Biochemist: The target is a type II toxin-antitoxin system RelE/ParE family toxin from Alteromonas, possibly just one domain of it, and the binder is an antibody Fv.

The target sequence is: MRFILSIRPEAEEDIKDAYSYYQQCQTGLGNDFIASVESALINITENPEIYQKVYRDFRRVLIGHFPFGVFYKMFGNKVLVFAVMHTSRAPRTWQKRS

The starting design is: VH: EVQLVQSGAEVKKPGSSVKVSCKASGYNFSIHAISWVRQAPGQGLEWMGEIKPWSGKAYYAQKFQGRVTITADESTSTAYMELSSLRSEDTAVYYCARAGPIEDTRFKYWGQGTLVTVSS VL: NFMLTQPHSVSESPGKTVTISCTRSSGSIGSYAVQWYQQRPGSAPTTVIYRDTERPSGVPDRFSGSIDSSSNSASLTISGLKTEDEADYYCQSADLQLNVVVFGGGTKLTVL

The two are predicted to dock like this:
């Protein structure tokens, strides 16, 4: 069974900010970041239970080739993405979004 | 606010091509896909294809494979749909609509539609 | 690929309830989100239900969506029918593995 994904406005802003950052680093790098985010989101919708809980019922999947995680929570057949943040950020920056 | 503004109505002869534009504003164009959907007079909605601007990759419904080309220009935040070898049955209103794997809310935002009339 | 099948037309009196079905031909209806669109003549479609059951801001709560896994279908239910509900209604789903989007054939709702 696949899960229906929803992305909170704060997480959408995280993605936009990271895209802009990587595009300023190198033309096309932000586009590569979005492709990796897409892959991570698809993986979550296929098997959201297989990724490690990192705080209470929050789970994290690492974005391939980038030092970012997608932070999400499950509600029945739905997945809610709360944050997309650099793995070096202090945990409370995404924990407070629950 | 999110807006999708399409190019104006066109009248075309059979065998020609048409290229419809869809200019996006109010969001980051590069991180949301754009789909194209048409509707012939008195008929239902028909998905034609979709462009992912971040990769430049387009996907097409099998019916239109080989006749439709969907592209995106990130610098102008504009998507394009070109349909070639036009026939009278291609007379329709053509819509662009925002979609994307980043957010599963398709199709909340639609362009106003572009009437393409194919007649001899 | 898959198809979404809707009744061609439905009709009902003002104040009553109508349900429009949307049956998926292959793969599970529960695998991807189902949207419902309302379209009045001369206008672009507008969303009345997304993510199976959610209403956009401004859509009255008399519009509701549901999923029935046993019949592999989605349904749009409109209670307390009003004459302004007379429109064409489309369901839509996708297969993100195949990168395809499918609309149902559409249902003409007549409010008598």
């Amino acid at each position: 069974m696949r899960f229906i994904l929803s992305i909170r406005p704060e997480a959408e802003e995280d993605i936009k900010d990271a895209y802009s950052y990587y595009q300023q680093c190198q033309t096309g790098l932000g586009n590569d970041f979005i492709a990796s985010v897409e892959s991570a989101l698809i993986n979550i919708t296929e098997n959201p239970e297989i990724y490690q809980k990192v705080y209470r019922d929050f789970r994290r999947v690492l974005i391939g080739h980038f030092p970012f995680g997608v932070f999400y929570k499950m509600f029945g057949n739905k997945v809610l993405v709360f944050a997309v943040m650099h793995t070096s950020r202090a945990p409370r920056t995404w924990q407070k979004r629950s | 606010e999110v807006q999708l503004v399409q190019s104006g109505a066109e009248v075309k002869k059979p065998g020609s091509s048409v290229k419809v534009s869809c200019k996006a504003s109010g969001y980051n164009f590069s991180i949301h896909a754009i789909s194209w959907v048409r509707q012939a007079p008195g008929q239902g909605l028909e998905w034609m294809g979709e462009i992912k601007p971040w990769s430049g990759k387009a996907y097409y419904a099998q019916k239109f494979q080989g006749r439709v080309t969907i592209t995106a220009d990130e610098s102008t935040s504009t998507a394009y749909m070109e349909l070639s070898s036009l026939r009278s049955e291609d007379t329709a209103v053509y819509y662009c609509a925002r979609a994307g794997p980043i957010e599963d809310t398709r199709f909340k935002y639609w362009g106003q539609g572009t009437l393409v009339t194919v007649s001899s | 690929n898959f198809m979404l099948t809707q009744p061609h037309s439905v009709s009902e009196s003002p104040g009553k309830t109508v349900t429009i079905s949307c049956t998926r031909s292959s793969g599970s209806i529960g695998s991807y989100a189902v949207q419902w669109y309302q379209q009045r003549p001369g206008s672009a479609p507008t969303t009345v239900i997304y993510r199976d059951t959610e209403r956009p801001s401004g859509v009255p709560d008399r519009f509701s969506g549901s999923i029935d896994s046993s019949s592999n279908s989605a349904s749009l239910t409109i209670s307390g029918l009003k004459t302004e509900d007379e429109a064409d209604y489309y369901c839509q789903s996708a297969d993100l593995q195949l990168n395809v989007v499918v609309f149902g054939g559409g249902t003409k709702l007549t409010v008598l």

Where does the binder sit?

Structural biologist: Across a surface of helices and strands. The target's helices present hydrophobic residues such as Y19, I34 and L41 among the charged E12, K16 and E38, while its strands contribute I4, S6 and K78. Binder residues carry HC for the heavy chain or LC for the light, numbered sequentially along each chain rather than by an antibody scheme. Every structure and outcome here is a computed prediction, with no laboratory measurement behind it.

Biochemist: Each trial is compared with the best design so far, the parent. True or false: HC W54S strengthens binding to the target.

Structural biologist: False; predicted binding gets far weaker. This CDR-H2 tryptophan lies against target N31, I34, A35 and E38, with a hydrogen bond to E38 and a backbone one to N31. The serine variant has no reliable pose, probably because so small a side chain cannot cover that stretch of helix.

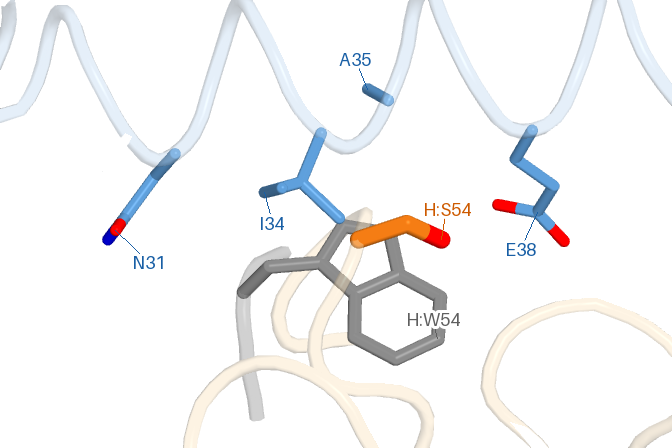
HC W54S is laid onto the parent's pose near target N31, I34, A35 and E38, with the old side chain gray, the new one orange and target residues blue. Only one of the repeated predictions is pictured each time, with dashes for its possible hydrogen bonds; the text counts only contacts that most of the models share.

Biochemist: Up, down, or flat: binding after HC K52L?

Structural biologist: Down, sharply, in the prediction. The lysine, also in CDR-H2, forms a salt bridge with target E38. The variant cannot be placed with confidence, but the likely cost is losing that charge pair, which neutral leucine cannot supply.

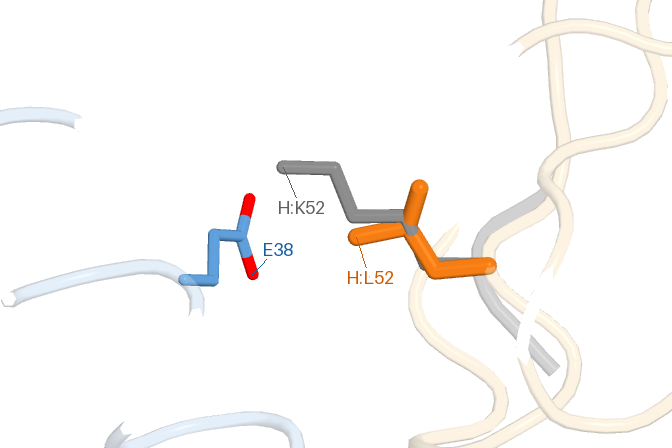
HC K52L is overlaid on the parent's pose beside target E38.

Biochemist: Would HC K52L + LC Y32E bind any differently from the parent?

Structural biologist: Yes, far more weakly, as modelled. Besides the salt bridge to target E38, this removes a CDR-L1 tyrosine that rests on target R2 and hydrogen-bonds to it. No dependable pose emerges. Since HC K52L is already damaging alone, the effect of the LC replacement is unknown.

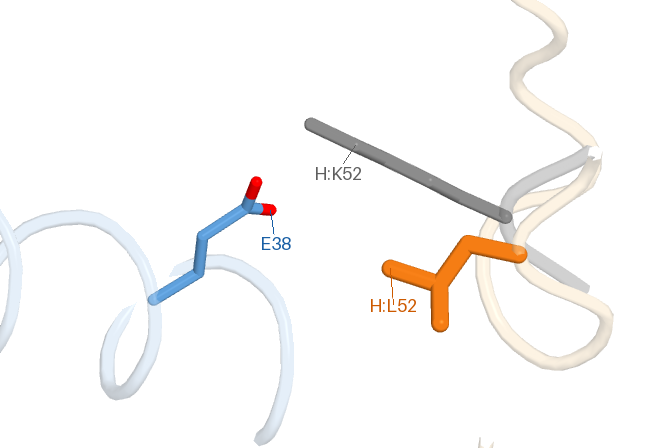
HC K52L from this pair is laid onto the parent's pose next to target E38.

Biochemist: True or false: HC I31W + LC Y32W strengthens binding.

Structural biologist: False; computed binding is much weaker. The CDR-H1 isoleucine nestles among target K16, Y19 and I34, while the LC tyrosine meets target R2. Tryptophan may be too bulky in either place, but the variant's pose is uncertain and neither replacement is isolated.

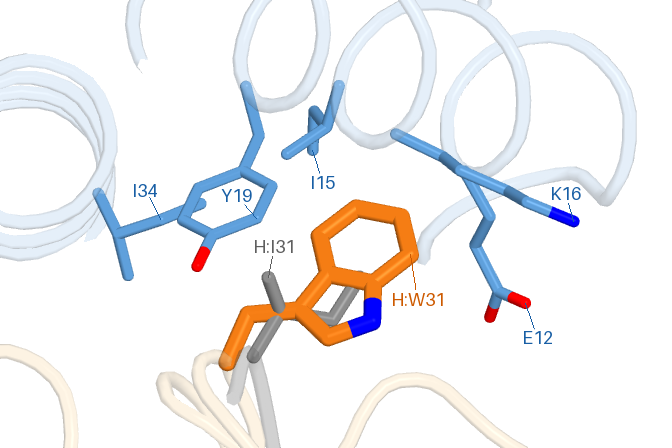
HC I31W is shown with target E12, I15, K16, Y19 and I34.

Biochemist: Is binding up, down, or flat after LC D52W?

Structural biologist: Down, by a large predicted margin. This CDR-L2 aspartate only grazes target I4 and N77, so lost contacts hardly explain it. Perhaps there is no room for an indole ring, though the variant gives no trustworthy pose to check.

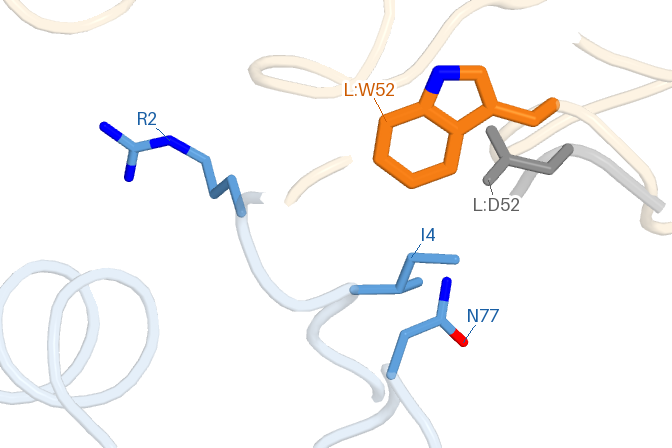
LC D52W appears beside target R2, I4 and N77.

Biochemist: Would HC N28I make the binder hold the target any differently?

Structural biologist: Yes, far more strongly, by prediction. The CDR-H1 asparagine touches target K16, whereas isoleucine reaches both K16 and Y19. A branched hydrocarbon plausibly suits the lysine's aliphatic stem and the tyrosine's ring. Elsewhere, HC I102 gains contact with target I15, and HC H32 loses its hydrogen bond to target E12. This variant becomes the parent.

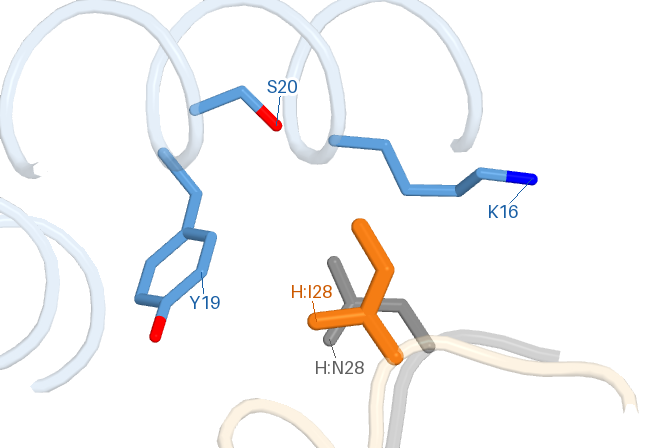
HC N28I is shown with target K16, Y19 and S20.

Biochemist: True or false: HC H32Y + HC E103L strengthens binding.

Structural biologist: True, predicted binding improves. In CDR-H1, a histidine with no stable contact gives way to a tyrosine that leans on target E12 and hydrogen-bonds to it. In CDR-H3, the glutamate sits near the like-charged target E12, while leucine settles against target L5, E38, L41 and I42. Less repulsion, more hydrophobic burial and the new hydrogen bond could all contribute, so neither replacement gets sole credit. Among other shifts, HC P101 moves from target E38 to I7 and E12, and HC W54 loses its backbone bond to target N31. Both replacements carry forward in the new parent.

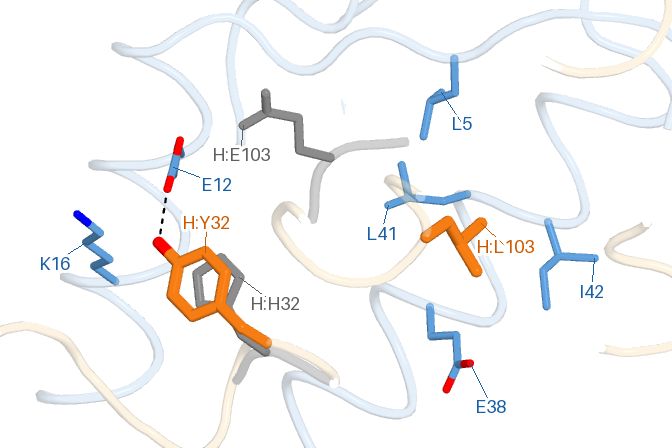
HC H32Y + HC E103L is shown with target L5, E12, K16, E38, L41 and I42, the old binder laid onto the new pose.

Biochemist: Up, down, or flat: binding after HC W54R?

Structural biologist: Far down, as computed. The tryptophan's fit over target N31, I34, A35 and E38 is gone, and no convincing pose remains. Arginine could in principle pair with target E38, so this result, alongside serine's, suggests that the broad aromatic face is what matters.

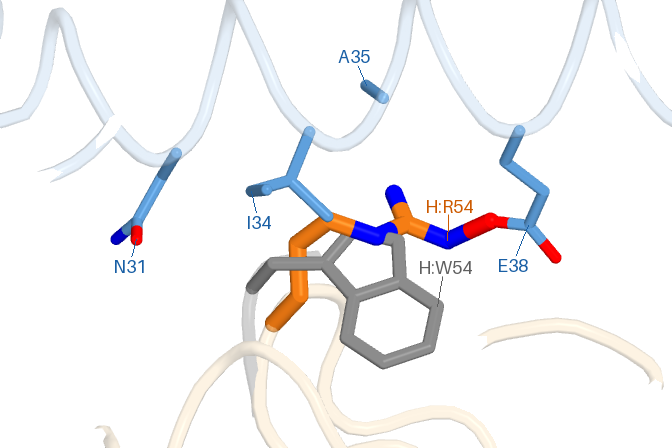
HC W54R appears with target N31, I34, A35 and E38.

Biochemist: Would HC L103T + LC Y32G bind any differently from the parent?

Structural biologist: No, essentially no differently in the prediction. Of the leucine's contacts, threonine keeps only target L41. LC Y32 merely brushes target I4 in this parent, and glycine is similarly marginal. LC R51 picks up target I4, while HC I31 loses target K16. Leucine's full reach therefore seems dispensable, at least in this pairing. The parent stays.

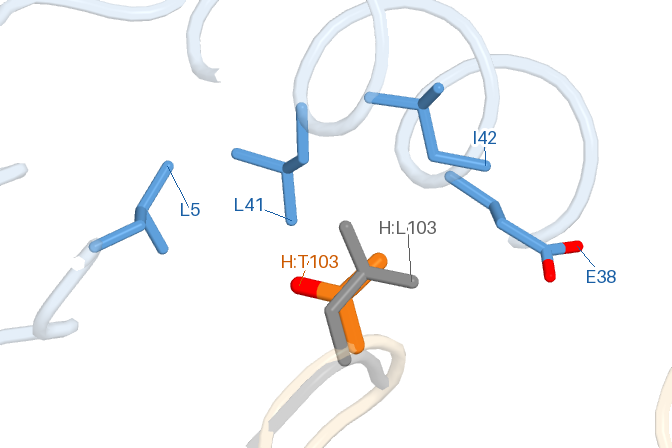
HC L103T is shown with target L5, E38, L41 and I42.

Biochemist: True or false: HC Y32R + LC T53I strengthens binding.

Structural biologist: False; modelled binding gets weaker. The tyrosine's hold on target E12 is lost, and arginine instead forms a salt bridge with target E38 in a different pose. In CDR-L2, threonine skims target K78, and isoleucine has no lasting contact. The HC replacement looks the likelier cause, but the trial cannot separate them.

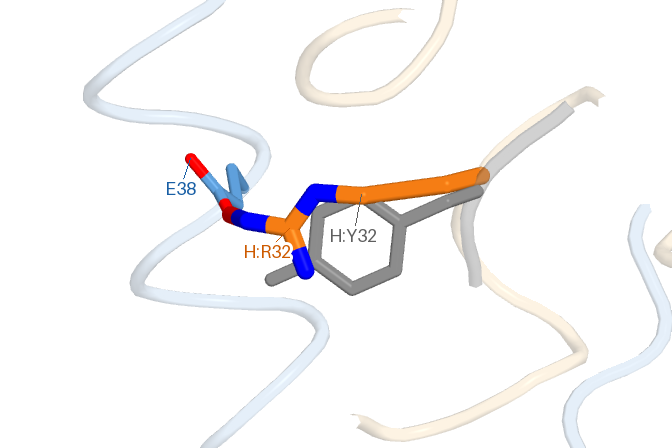
HC Y32R is shown with target E38, the old binder laid onto the new pose.

Biochemist: Up, down, or flat after HC I31M + LC T53E?

Structural biologist: Flat, by prediction. Methionine keeps target K16 but trades Y19 and I34 for E12 and I15. The LC glutamate turns a faint contact with target K78 into a salt bridge, while HC L103 loses target L5. Gains and losses may cancel, and salt bridges exposed to water often add little. Neither replacement is kept.

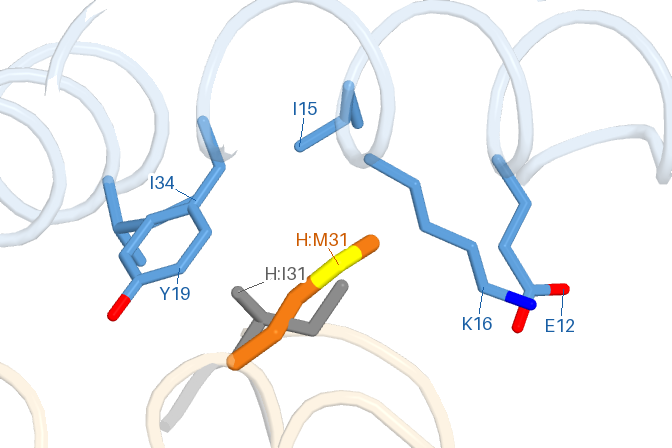
HC I31M appears among target E12, I15, K16, Y19 and I34.

Biochemist: Would LC R51Y change how well the binder holds on?

Structural biologist: No, expected binding is about the same. This CDR-L2 arginine contacts target S6, hydrogen-bonds to it and makes a backbone hydrogen bond with target K78. Tyrosine retains only the packing against target S6, which suggests those bonds bring little net benefit. The parent stands.

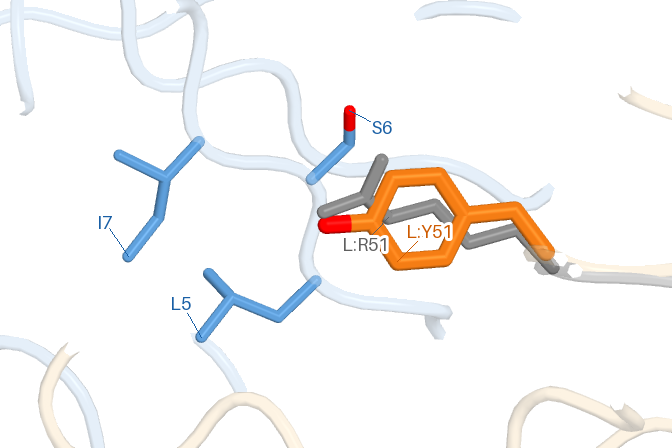
LC R51Y is shown beside target L5, S6 and I7.

Biochemist: True or false: LC D52L strengthens binding.

Structural biologist: False; predicted binding is essentially unchanged. Leucine rests against target I4, which aspartate scarcely reaches, yet the added contact earns nothing evident. Given tryptophan's result on the starting design, the position may accept moderate bulk but not a large ring. The aspartate stays.

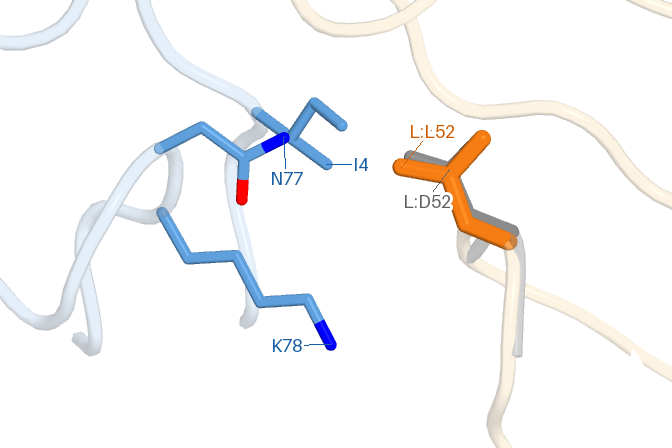
LC D52L appears with target I4, N77 and K78.

Biochemist: Up, down, or flat: binding after HC S30G + HC R98Y?

Structural biologist: Down, as modelled. The CDR-H1 serine sits against target Y19 and hydrogen-bonds to it, whereas glycine hardly meets Y19 or I34. In CDR-H3, arginine's glancing contact with target E12 disappears with tyrosine. HC E74 gains a hydrogen bond to target Y19, and HC L103 loses target L5. The missing serine hydroxyl could be responsible, but so could altered support for CDR-H3.

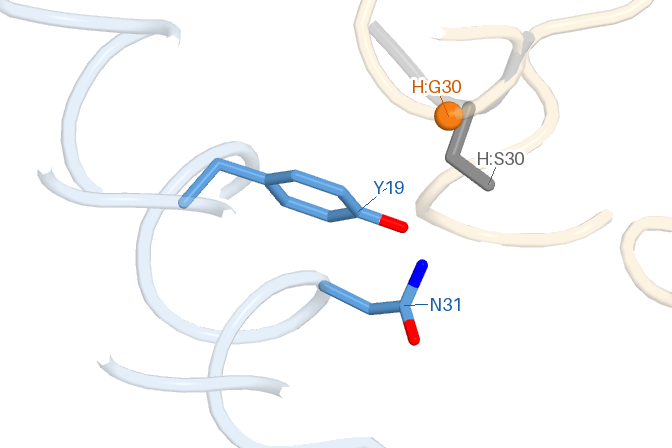
HC S30G is shown near target Y19 and N31.

Biochemist: Would HC S30R + HC L103I bind any differently?

Structural biologist: Yes, more weakly, by prediction. The pose changes: arginine lies at target I4, L5 and S6, away from serine's partner, target Y19. Isoleucine leaves leucine's patch for target I15, K16, Y19 and I34. A long arginine may not fit where serine does, though isoleucine's different branching could also matter.

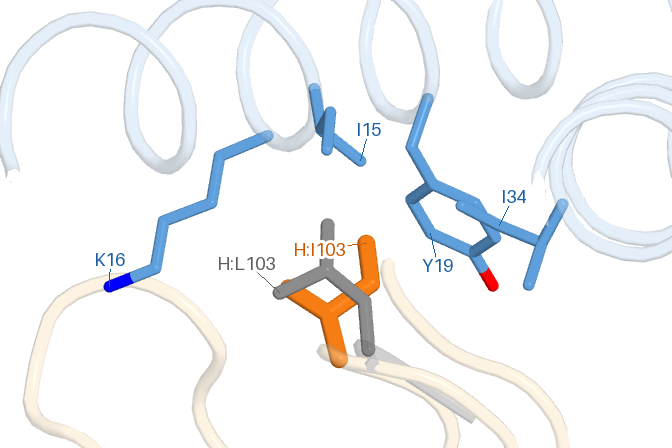
HC L103I is shown with target I15, K16, Y19 and I34, the old binder laid onto the new pose.

Biochemist: True or false: HC W54Q + HC I102V strengthens binding.

Structural biologist: False; computed binding gets far weaker. Glutamine preserves the hydrogen bond to target E38 and contact with N31 and I34, but no longer packs against A35 or E38. In CDR-H3, isoleucine spans target I15, I34, V37, E38 and L41, while the shorter valine reaches only E38 and L41. Reduced nonpolar burial is the likely explanation, with each replacement's share unresolved.

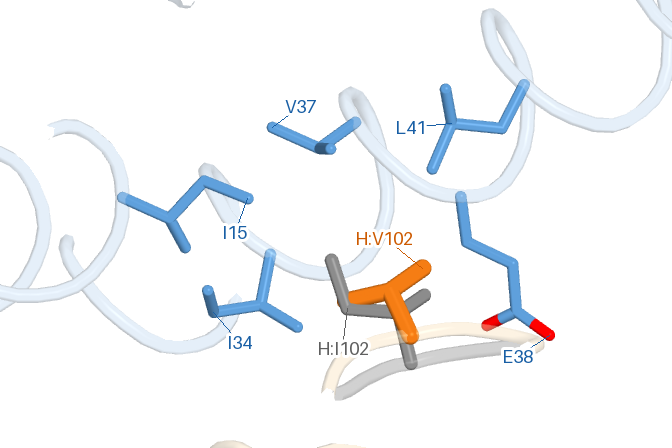
HC I102V appears with target I15, I34, V37, E38 and L41.

Biochemist: Is binding up, down, or flat after LC R51I?

Structural biologist: Flat, in the prediction. Isoleucine touches target S6 and K78 without arginine's hydrogen bonds, and HC L103 loses target L5. As with tyrosine here, simple packing appears sufficient. The parent is retained.

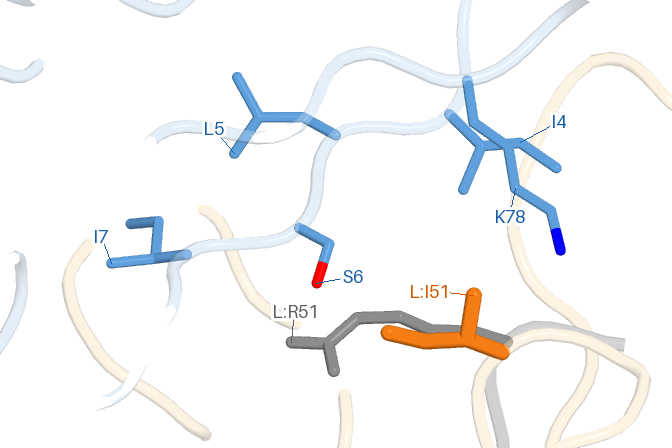
LC R51I is shown with target I4, L5, S6, I7 and K78.

Biochemist: Which design comes out best overall?

Structural biologist: The one carrying HC N28I + HC H32Y + HC E103L. It is predicted to bind far better than the start, with a confidently modelled interface.

Its sequence is: VH: EVQLVQSGAEVKKPGSSVKVSCKASGYIFSIYAISWVRQAPGQGLEWMGEIKPWSGKAYYAQKFQGRVTITADESTSTAYMELSSLRSEDTAVYYCARAGPILDTRFKYWGQGTLVTVSS VL: NFMLTQPHSVSESPGKTVTISCTRSSGSIGSYAVQWYQQRPGSAPTTVIYRDTERPSGVPDRFSGSIDSSSNSASLTISGLKTEDEADYYCQSADLQLNVVVFGGGTKLTVL

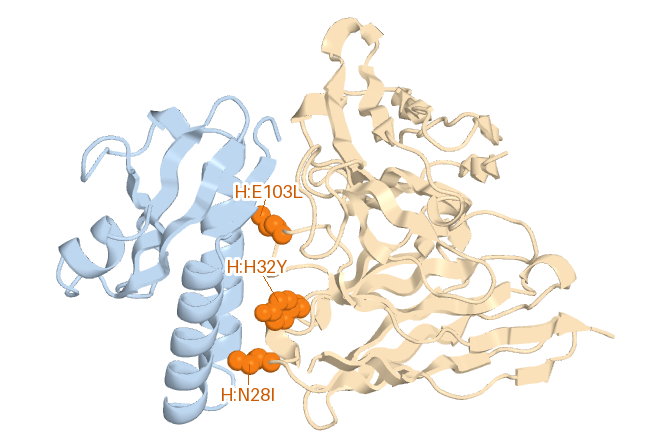
The whole final complex shows the target in pale blue and the binder in pale orange, with side chains that differ from the start as orange spheres.

Biochemist: So what does this target want from a binder?

Structural biologist: The predictions favor heavy-chain loops that cover its helices with nonpolar side chains and supply well-placed polar partners. Single replacements support a broad aromatic at HC 54, a positive lysine at HC 52 facing target E38, and a hydrophobic isoleucine at HC 28 against target K16 and Y19.

Paired replacements point, less firmly, to serine at HC 30 for target Y19, tyrosine at HC 32 for target E12, isoleucine at HC 102 among the helical hydrophobic residues, and an uncharged residue such as leucine at HC 103 near target L41. HC 31 appears to accept isoleucine or methionine.

The light chain is more permissive, and added contacts there bring no clear predicted gain. The predictions argue against replacing HC W54 or HC K52 and against tryptophan at LC 52. More tentatively, they disfavor great bulk at HC 31, arginine at HC 30 or HC 32, and a negative charge beside target E12.